The target is a DUF7668 domain-containing protein from Spirosomataceae.

Target sequence: MEKNKIEITVKYLLKLIINHQFDLIFENNLYKKISKEDFEEEVLTHPGKLTMPPIYQLNNLDFYETNFDNQVWVDVPLWFDHKESDLTLSCLIYNVNEEEYKYSIEDIHVL

Starting minibinder: SLLEELLEKFREVAPYFPNLSEESKRAAERNLRRLVSSGDLNSPEAKEAIREIKRILAPSLDGDDEAQRDAMRELMRFIYRKKREQAEARAAQQ

Backbone model:
Amino acid sequence: MEKNKIEITVKYLLKLIINHQFDLIFENNLYKKISKEDFEEEVLTHPGKLTMPPIYQLNNLDFYETNFDNQVWVDVPLWFDHKESDLTLSCLIYNVNEEEYKYSIEDIHVL
Amino acid sequence: SLLEELLEKFREVAPYFPNLSEESKRAAERNLRRLVSSGDLNSPEAKEAIREIKRILAPSLDGDDEAQRDAMRELMRFIYRKKREQAEARAAQQ
Repeated sequence: MEKNKIEITVKYLLKLIINHQFDLIFENNLYKKISKEDFEEEVLTHPGKLTMPPIYQLNNLDFYETNFDNQVWVDVPLWFDHKESDLTLSCLIYNVNEEEYKYSIEDIHVL
Repeated sequence: SLLEELLEKFREVAPYFPNLSEESKRAAERNLRRLVSSGDLNSPEAKEAIREIKRILAPSLDGDDEAQRDAMRELMRFIYRKKREQAEARAAQQ
């Protein structure tokens, strides 16, 4: 899988979360592992205002290889008020085609 | 003890990873010991041990295998709960 396409997909997902577009996030969520309502609750009840991680964070995400060459597990720390939090988004990123990667939100948790 | 709780939880979820070799199970257990021996579950050493556990278990992850993903989530949430409990206990002692 291409690192830049993984990062683009993660950045897109983060933009949707920052803008509270939970319906759109879950419309495109492949494996429905966590409910939209539970995800909203975790994000909206966290103190502070969600902000985009800095570029150095987005270039240094935690990737975990799986048995499949077309997927990767990614842990993404969420940032509030321009500060890294311990609230972490865990997702699988899939190479469905060369132009567009897909995602599945697996968990949101404190790391 | 914290180590006994973590090992018990891992052994409870391990059957949901059928492709996990005995060597990989032992490696995961070694990293649970490393996590505990760090003394601080929020330390860089503890974080690296957790990452290593994910590296050992992630090859069993499959987008279509709900039970494996549930087992991984359950183990990780258990570890995260212990991290929170330790932090709260330390704050109460200050």

All structures and outcomes here are computational predictions, judged at the binding interface rather than measured.

## Variant 1: positions 59 and 63

Changing P to D at position 59 and G to Y at position 63 is predicted to hurt binding. Neither this variant nor the starting design settles into a reliable pose, so contacts cannot explain the difference.

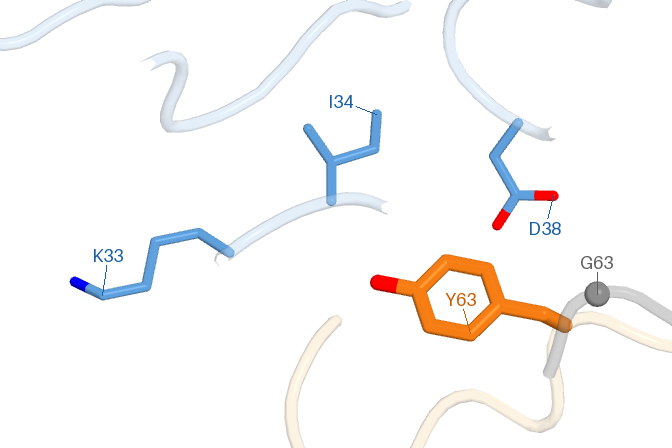
G63Y near target K33, I34 and D38, with the old binder laid onto the new pose, the old side chain gray, the new one orange and target residues blue. These views use one predicted model apiece and draw its polar contacts as dashes; the text counts only contacts that most of the models share.

## Variant 2: positions 69 and 73

R to E at position 69 with R to Y at position 73, both in helix 4, appears to compromise predicted binding. The placement is still too uncertain to interpret, and we keep the starting design.

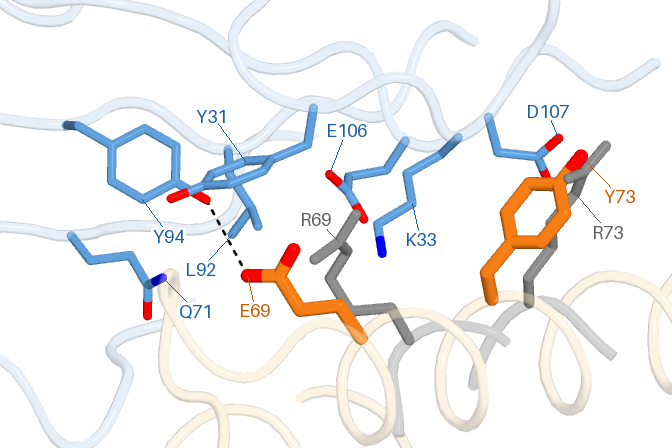
R69E and R73Y with target residues including Y31, K33, E106 and D107.

## Variant 3: position 59

If tested, P to K at position 59 should come out far ahead of the starting design. A defined pose emerges, with K59 in helix 3 making backbone hydrogen bonds to target E65 and N67 and a salt bridge to E65. Proline has no backbone NH to donate, so replacing it plausibly allows this pairing. This becomes the best design so far.

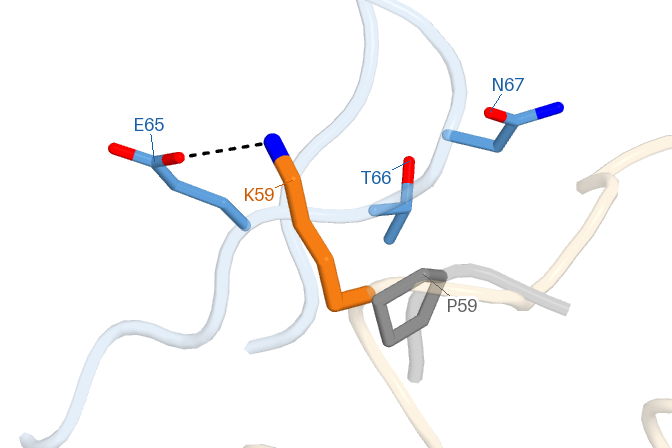
P59K with target E65, T66 and N67.

## Variant 4: positions 70 and 73

With D to N at position 70 and R to Y at position 73, modelled binding is weaker than for the best design so far. N70 gives up the salt bridge to target K33. Y73 lies against target W73, D107 and H109, avoiding the arginine's like-charge approach to K33 but losing its hydrogen bond to the E106 backbone. Binder L61 and D62 also lose contacts along target T66 to F68. Either change could be responsible.

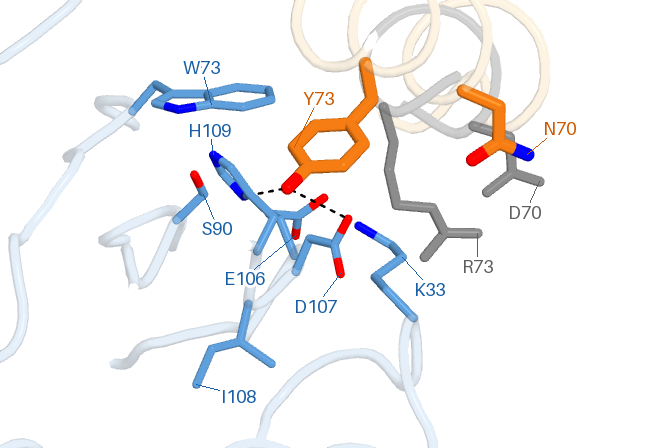
D70N and R73Y with target residues including K33, W73, E106, D107 and H109.

## Variant 5: positions 55 and 73

The variant with R to F at position 55 and R to Y at position 73 is expected to bind far less tightly, and its pose becomes unreliable. Binder R55 had rested against target Y64. Since Y73 allowed a pose in variant 4, I suspect the rigid phenylalanine, though neither change is isolated.

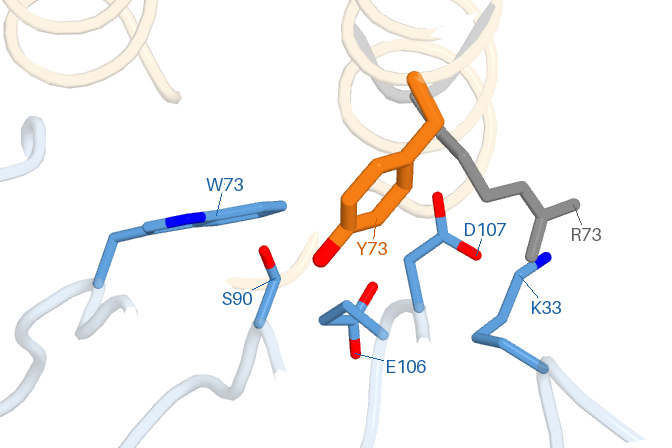
R73Y laid onto the earlier design's pose, with target K33, W73, E106 and D107.

## Variant 6: positions 54 and 62

K to S at position 54 with D to L at position 62 is predicted to hurt binding badly, leaving no dependable pose. Binder K54 had lain against target Y64 and paired with D75, while binder D62, in the loop after helix 3, touched target F68. Serine is short and uncharged, but the leucine may share the blame.

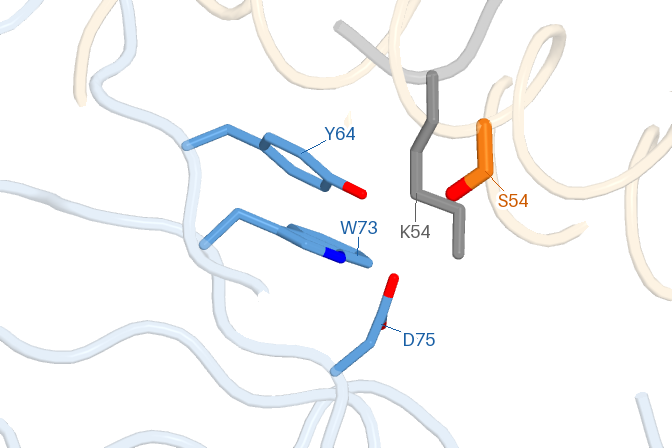
K54S with target Y64, W73 and D75.

## Variant 7: position 54

K to L at position 54 appears to compromise computed binding. Leucine keeps the contact with target Y64 and adds W73, but cannot form the salt bridge to D75. Helix 4 also loses contacts with target K33 and I108. Extra hydrophobic contact apparently does not repay the lost charge pair.

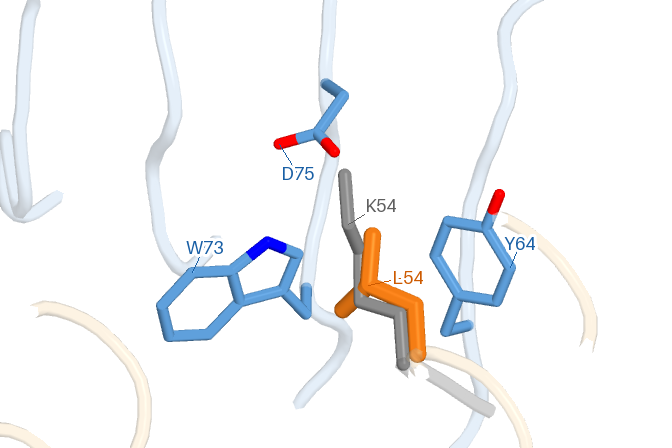
K54L with target Y64, W73 and D75.

## Variant 8: position 69

R to E at position 69 should, by prediction, fall behind the best design so far. The arginine lay against target Y31, K33 and E106, forming a salt bridge with E106. Glutamate pairs with K33 instead, but puts a negative charge near E106. Binder E66 and D70 lose their own bridges to K33, and binder D64 its hydrogen bond to Y31. The new acid probably competes for an already partnered lysine.

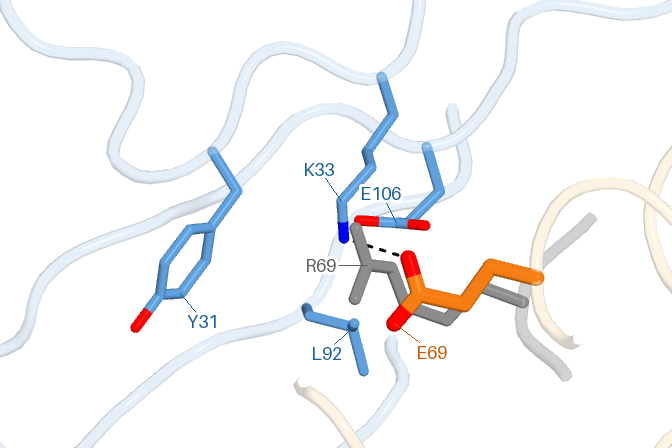
R69E with target Y31, K33, L92 and E106.

## Variant 9: position 59

With K to I at position 59, the variant is modelled to bind less strongly. The backbone hydrogen bonds to target E65 and N67 survive, but the salt bridge to E65 goes. This suggests that lysine brings two benefits over proline: an available backbone NH, which isoleucine shares, and a positive charge.

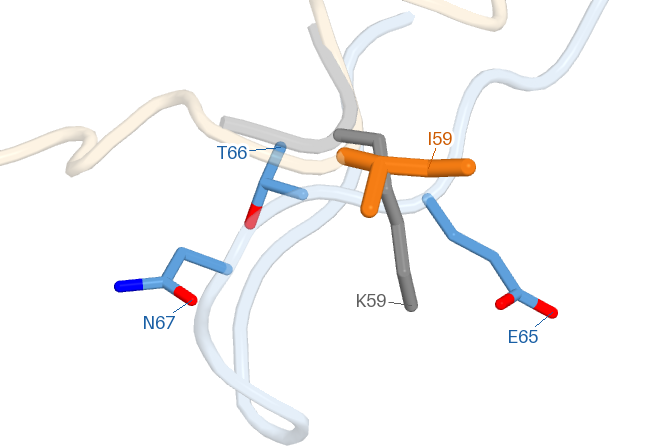
K59I with target E65, T66 and N67.

## Variant 10: positions 55 and 66

The variant with R to I at position 55 and E to W at position 66 is expected to bind less tightly. I55 still meets target Y64. W66 lies against target Y31 and K33 but forfeits the glutamate's salt bridge, and binder R73 replaces R69 against K33. The lost bridge is a plausible cause, though the two changes cannot be separated.

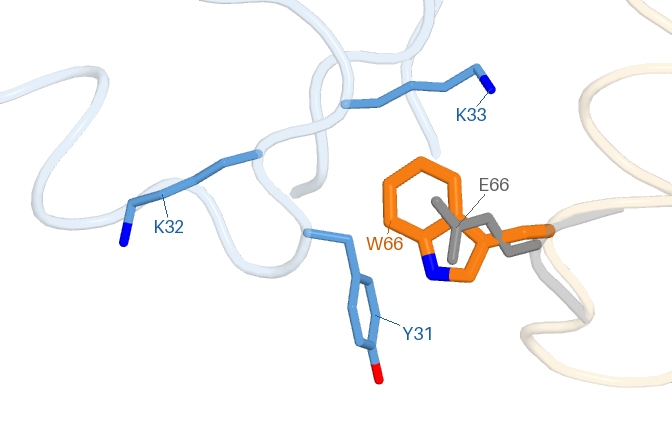
E66W with target Y31, K32 and K33.

## Variant 11: positions 69 and 81

R to E at position 69 with R to L at position 81 is predicted to hurt binding. Position 81 has no stable target contact either way. As in variant 8, E69 takes target K33 from binder E66 and D70 and sits close to target E106. Binder R73 now bridges to E106, but that evidently does not compensate.

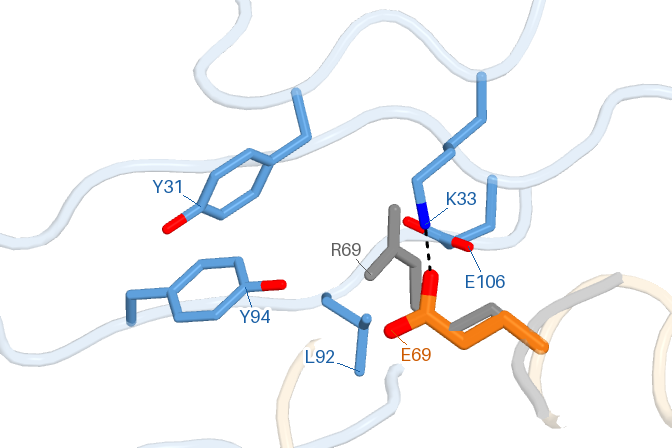
R69E with target Y31, K33, L92, Y94 and E106.

## Variant 12: position 77

R to L at position 77, in helix 4, appears to weaken predicted binding. Leucine still touches target H109 but loses the salt bridge to D107 and the hydrogen bond to the I108 backbone. Binder R69 also leaves target Y31, and R84 releases the V110 backbone. This strand seems to favor a long, positive side chain.

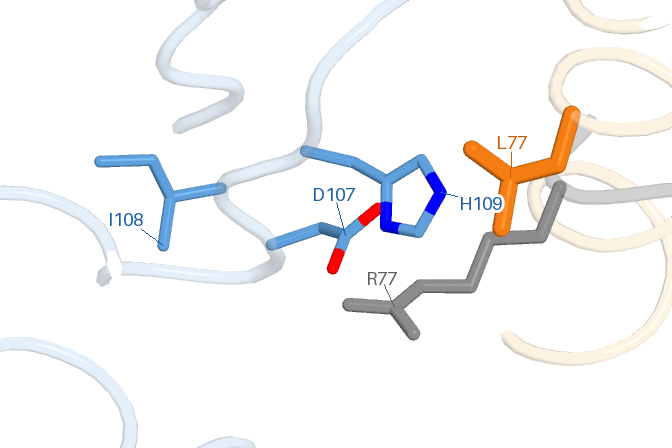
R77L with target D107, I108 and H109.

## Variant 13: position 55

If tested, R to K at position 55 should come out about level with the best design so far. Lysine only grazes target Y64, so the arginine's closer contact seems dispensable, at least when a flexible, positive residue remains. We keep R55.

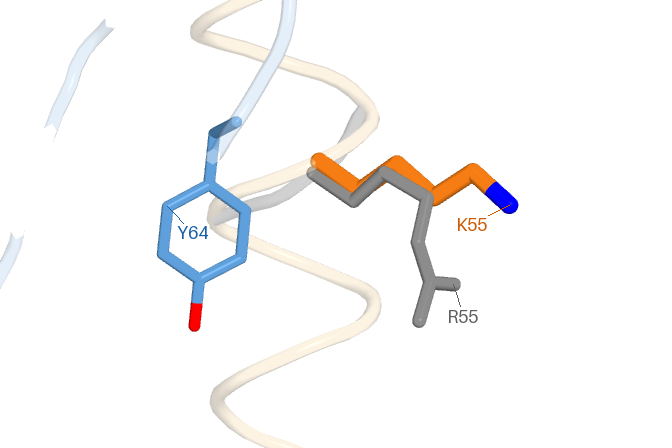
R55K with target Y64.

## Variant 14: position 58

With A to Q at position 58, in helix 3, computed binding is far weaker and the pose is no longer trustworthy. The alanine sat just within reach of target Y64 through N67. Glutamine may be too long to fit beside the backbone pairing at binder position 59.

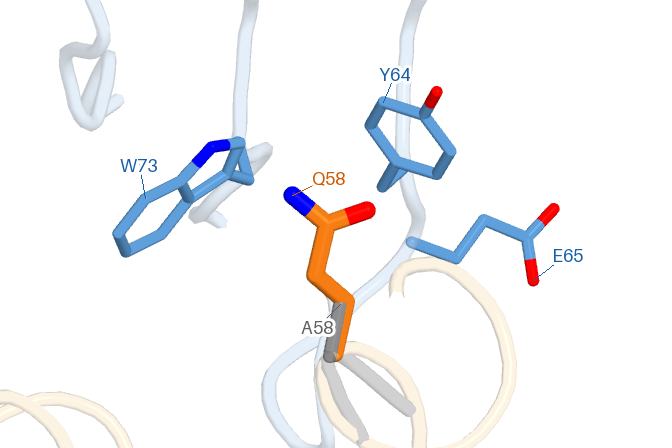
A58Q laid onto the earlier design's pose, with target Y64, E65 and W73.

## Variant 15: positions 54 and 61

The variant with K to A at position 54 and L to A at position 61 is expected to bind far less tightly, with no well-defined pose. Binder L61 had nestled against target T66 and W73, its backbone hydrogen-bonded to N67. Alanines offer neither that bulk nor K54's charge for target D75, and either loss could matter.

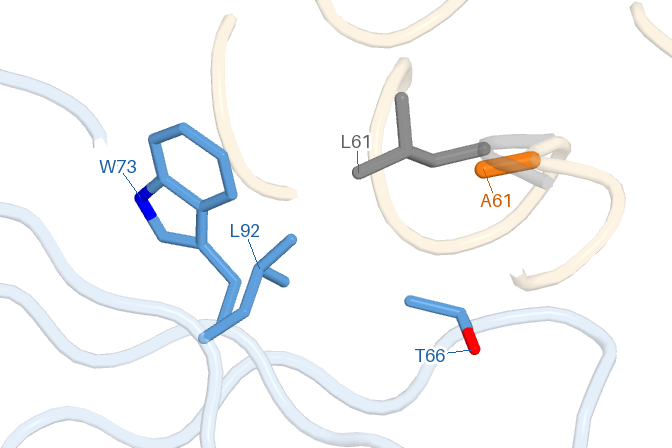
L61A with target T66, W73 and L92.

## Variant 16: positions 58 and 62

A to N at position 58 with D to N at position 62 is predicted to help binding greatly. N58 fits against target Y64 and W73, perhaps filling space that alanine left empty without glutamine's extra length. N62 keeps the contact with target F68 while shedding a charge, which may suit this acid-rich target.

Binder D64 gains a hydrogen bond to target Q71, although R77 and R84 lose theirs to the target backbone and E66 sits less closely against K33. Neither change can be credited alone, and both go forward in the new best design so far.

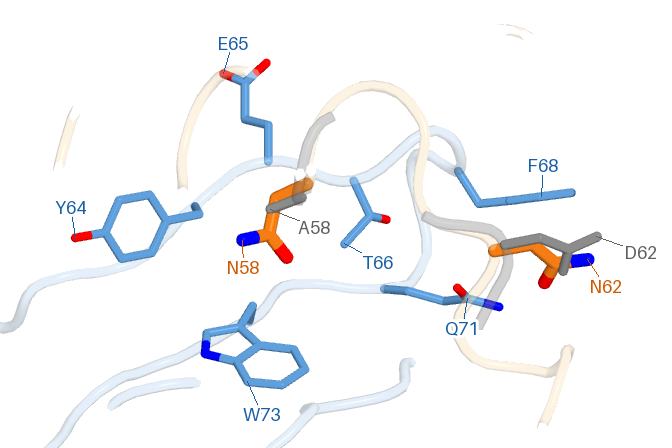
A58N and D62N with target residues including Y64, F68, Q71 and W73.

## Variant 17: position 61

L to P at position 61 appears to compromise modelled binding severely, and no convincing pose remains. Proline lacks leucine's reach toward target T66 and W73. It also constrains the loop and removes the backbone NH, probably disrupting the pairing with target N67.

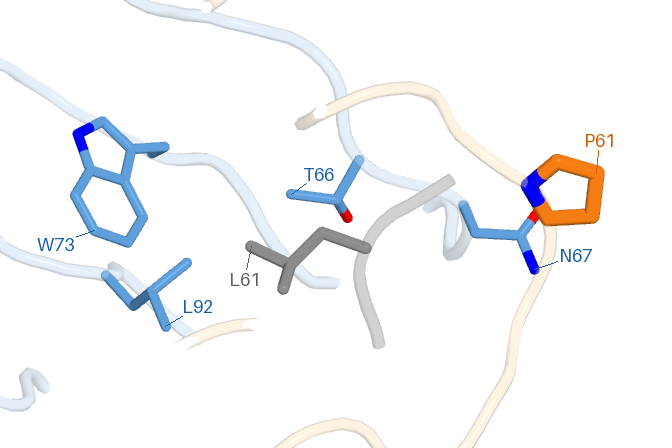
L61P laid onto the earlier design's pose, with target T66, N67, W73 and L92.

## Variant 18: positions 19 and 63

N to T at position 19 with G to D at position 63 should, by prediction, fall far behind the best design so far, and the pose becomes uncertain. Binder N19 only brushed target N67, whereas the G63 backbone hydrogen-bonded to target Q71 and Y94. The loop may need glycine's small size or flexibility, which would also fit variant 1, but position 63 is never changed alone.

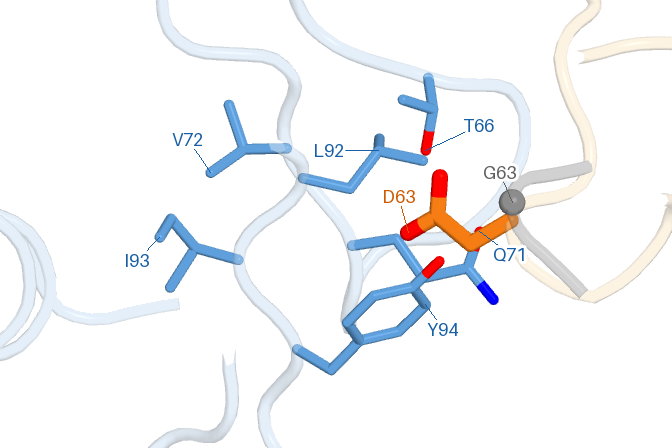
G63D laid onto the earlier design's pose, with target residues including Q71, L92 and Y94.

## What this target wants

The best design overall is variant 16, carrying A58N, P59K and D62N. It has a confidently modelled interface and is predicted to bind far better than the start.

Final sequence: SLLEELLEKFREVAPYFPNLSEESKRAAERNLRRLVSSGDLNSPEAKEAIREIKRILNKSLNGDDEAQRDAMRELMRFIYRKKREQAEARAAQQ

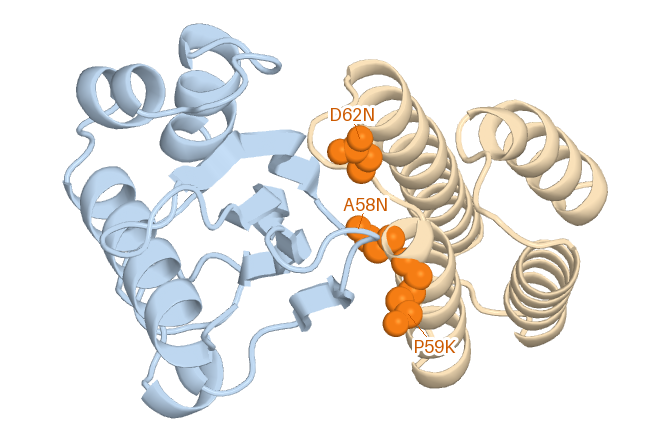
The final complex, with the target pale blue, the binder pale orange and side chains that differ from the start as orange spheres.

The predictions favor a binder whose helix 3 and following loop pair, backbone to backbone, with target E65 and N67. That calls for lysine at binder position 59, leucine at 61 against target T66 and W73, and probably glycine at 63. Asparagines at 58 and 62 are favored as a pair, meeting the target's aromatic Y64, W73 and F68. Position 55 accepts arginine or lysine.

Around this core they favor matched charges. Binder K54, K59, R69 and R77 pair with target D75, E65, E106 and D107 respectively, while binder E66 and D70 share target K33. Binder R51 also bridges to target D62, and M72 and Y80 rest against target W73 and H109 respectively, though these three positions are untested.

The predictions argue against proline at binder position 59 or 61, glutamine at 58, an acid at 69, and trading a salt bridge for a hydrophobic side chain.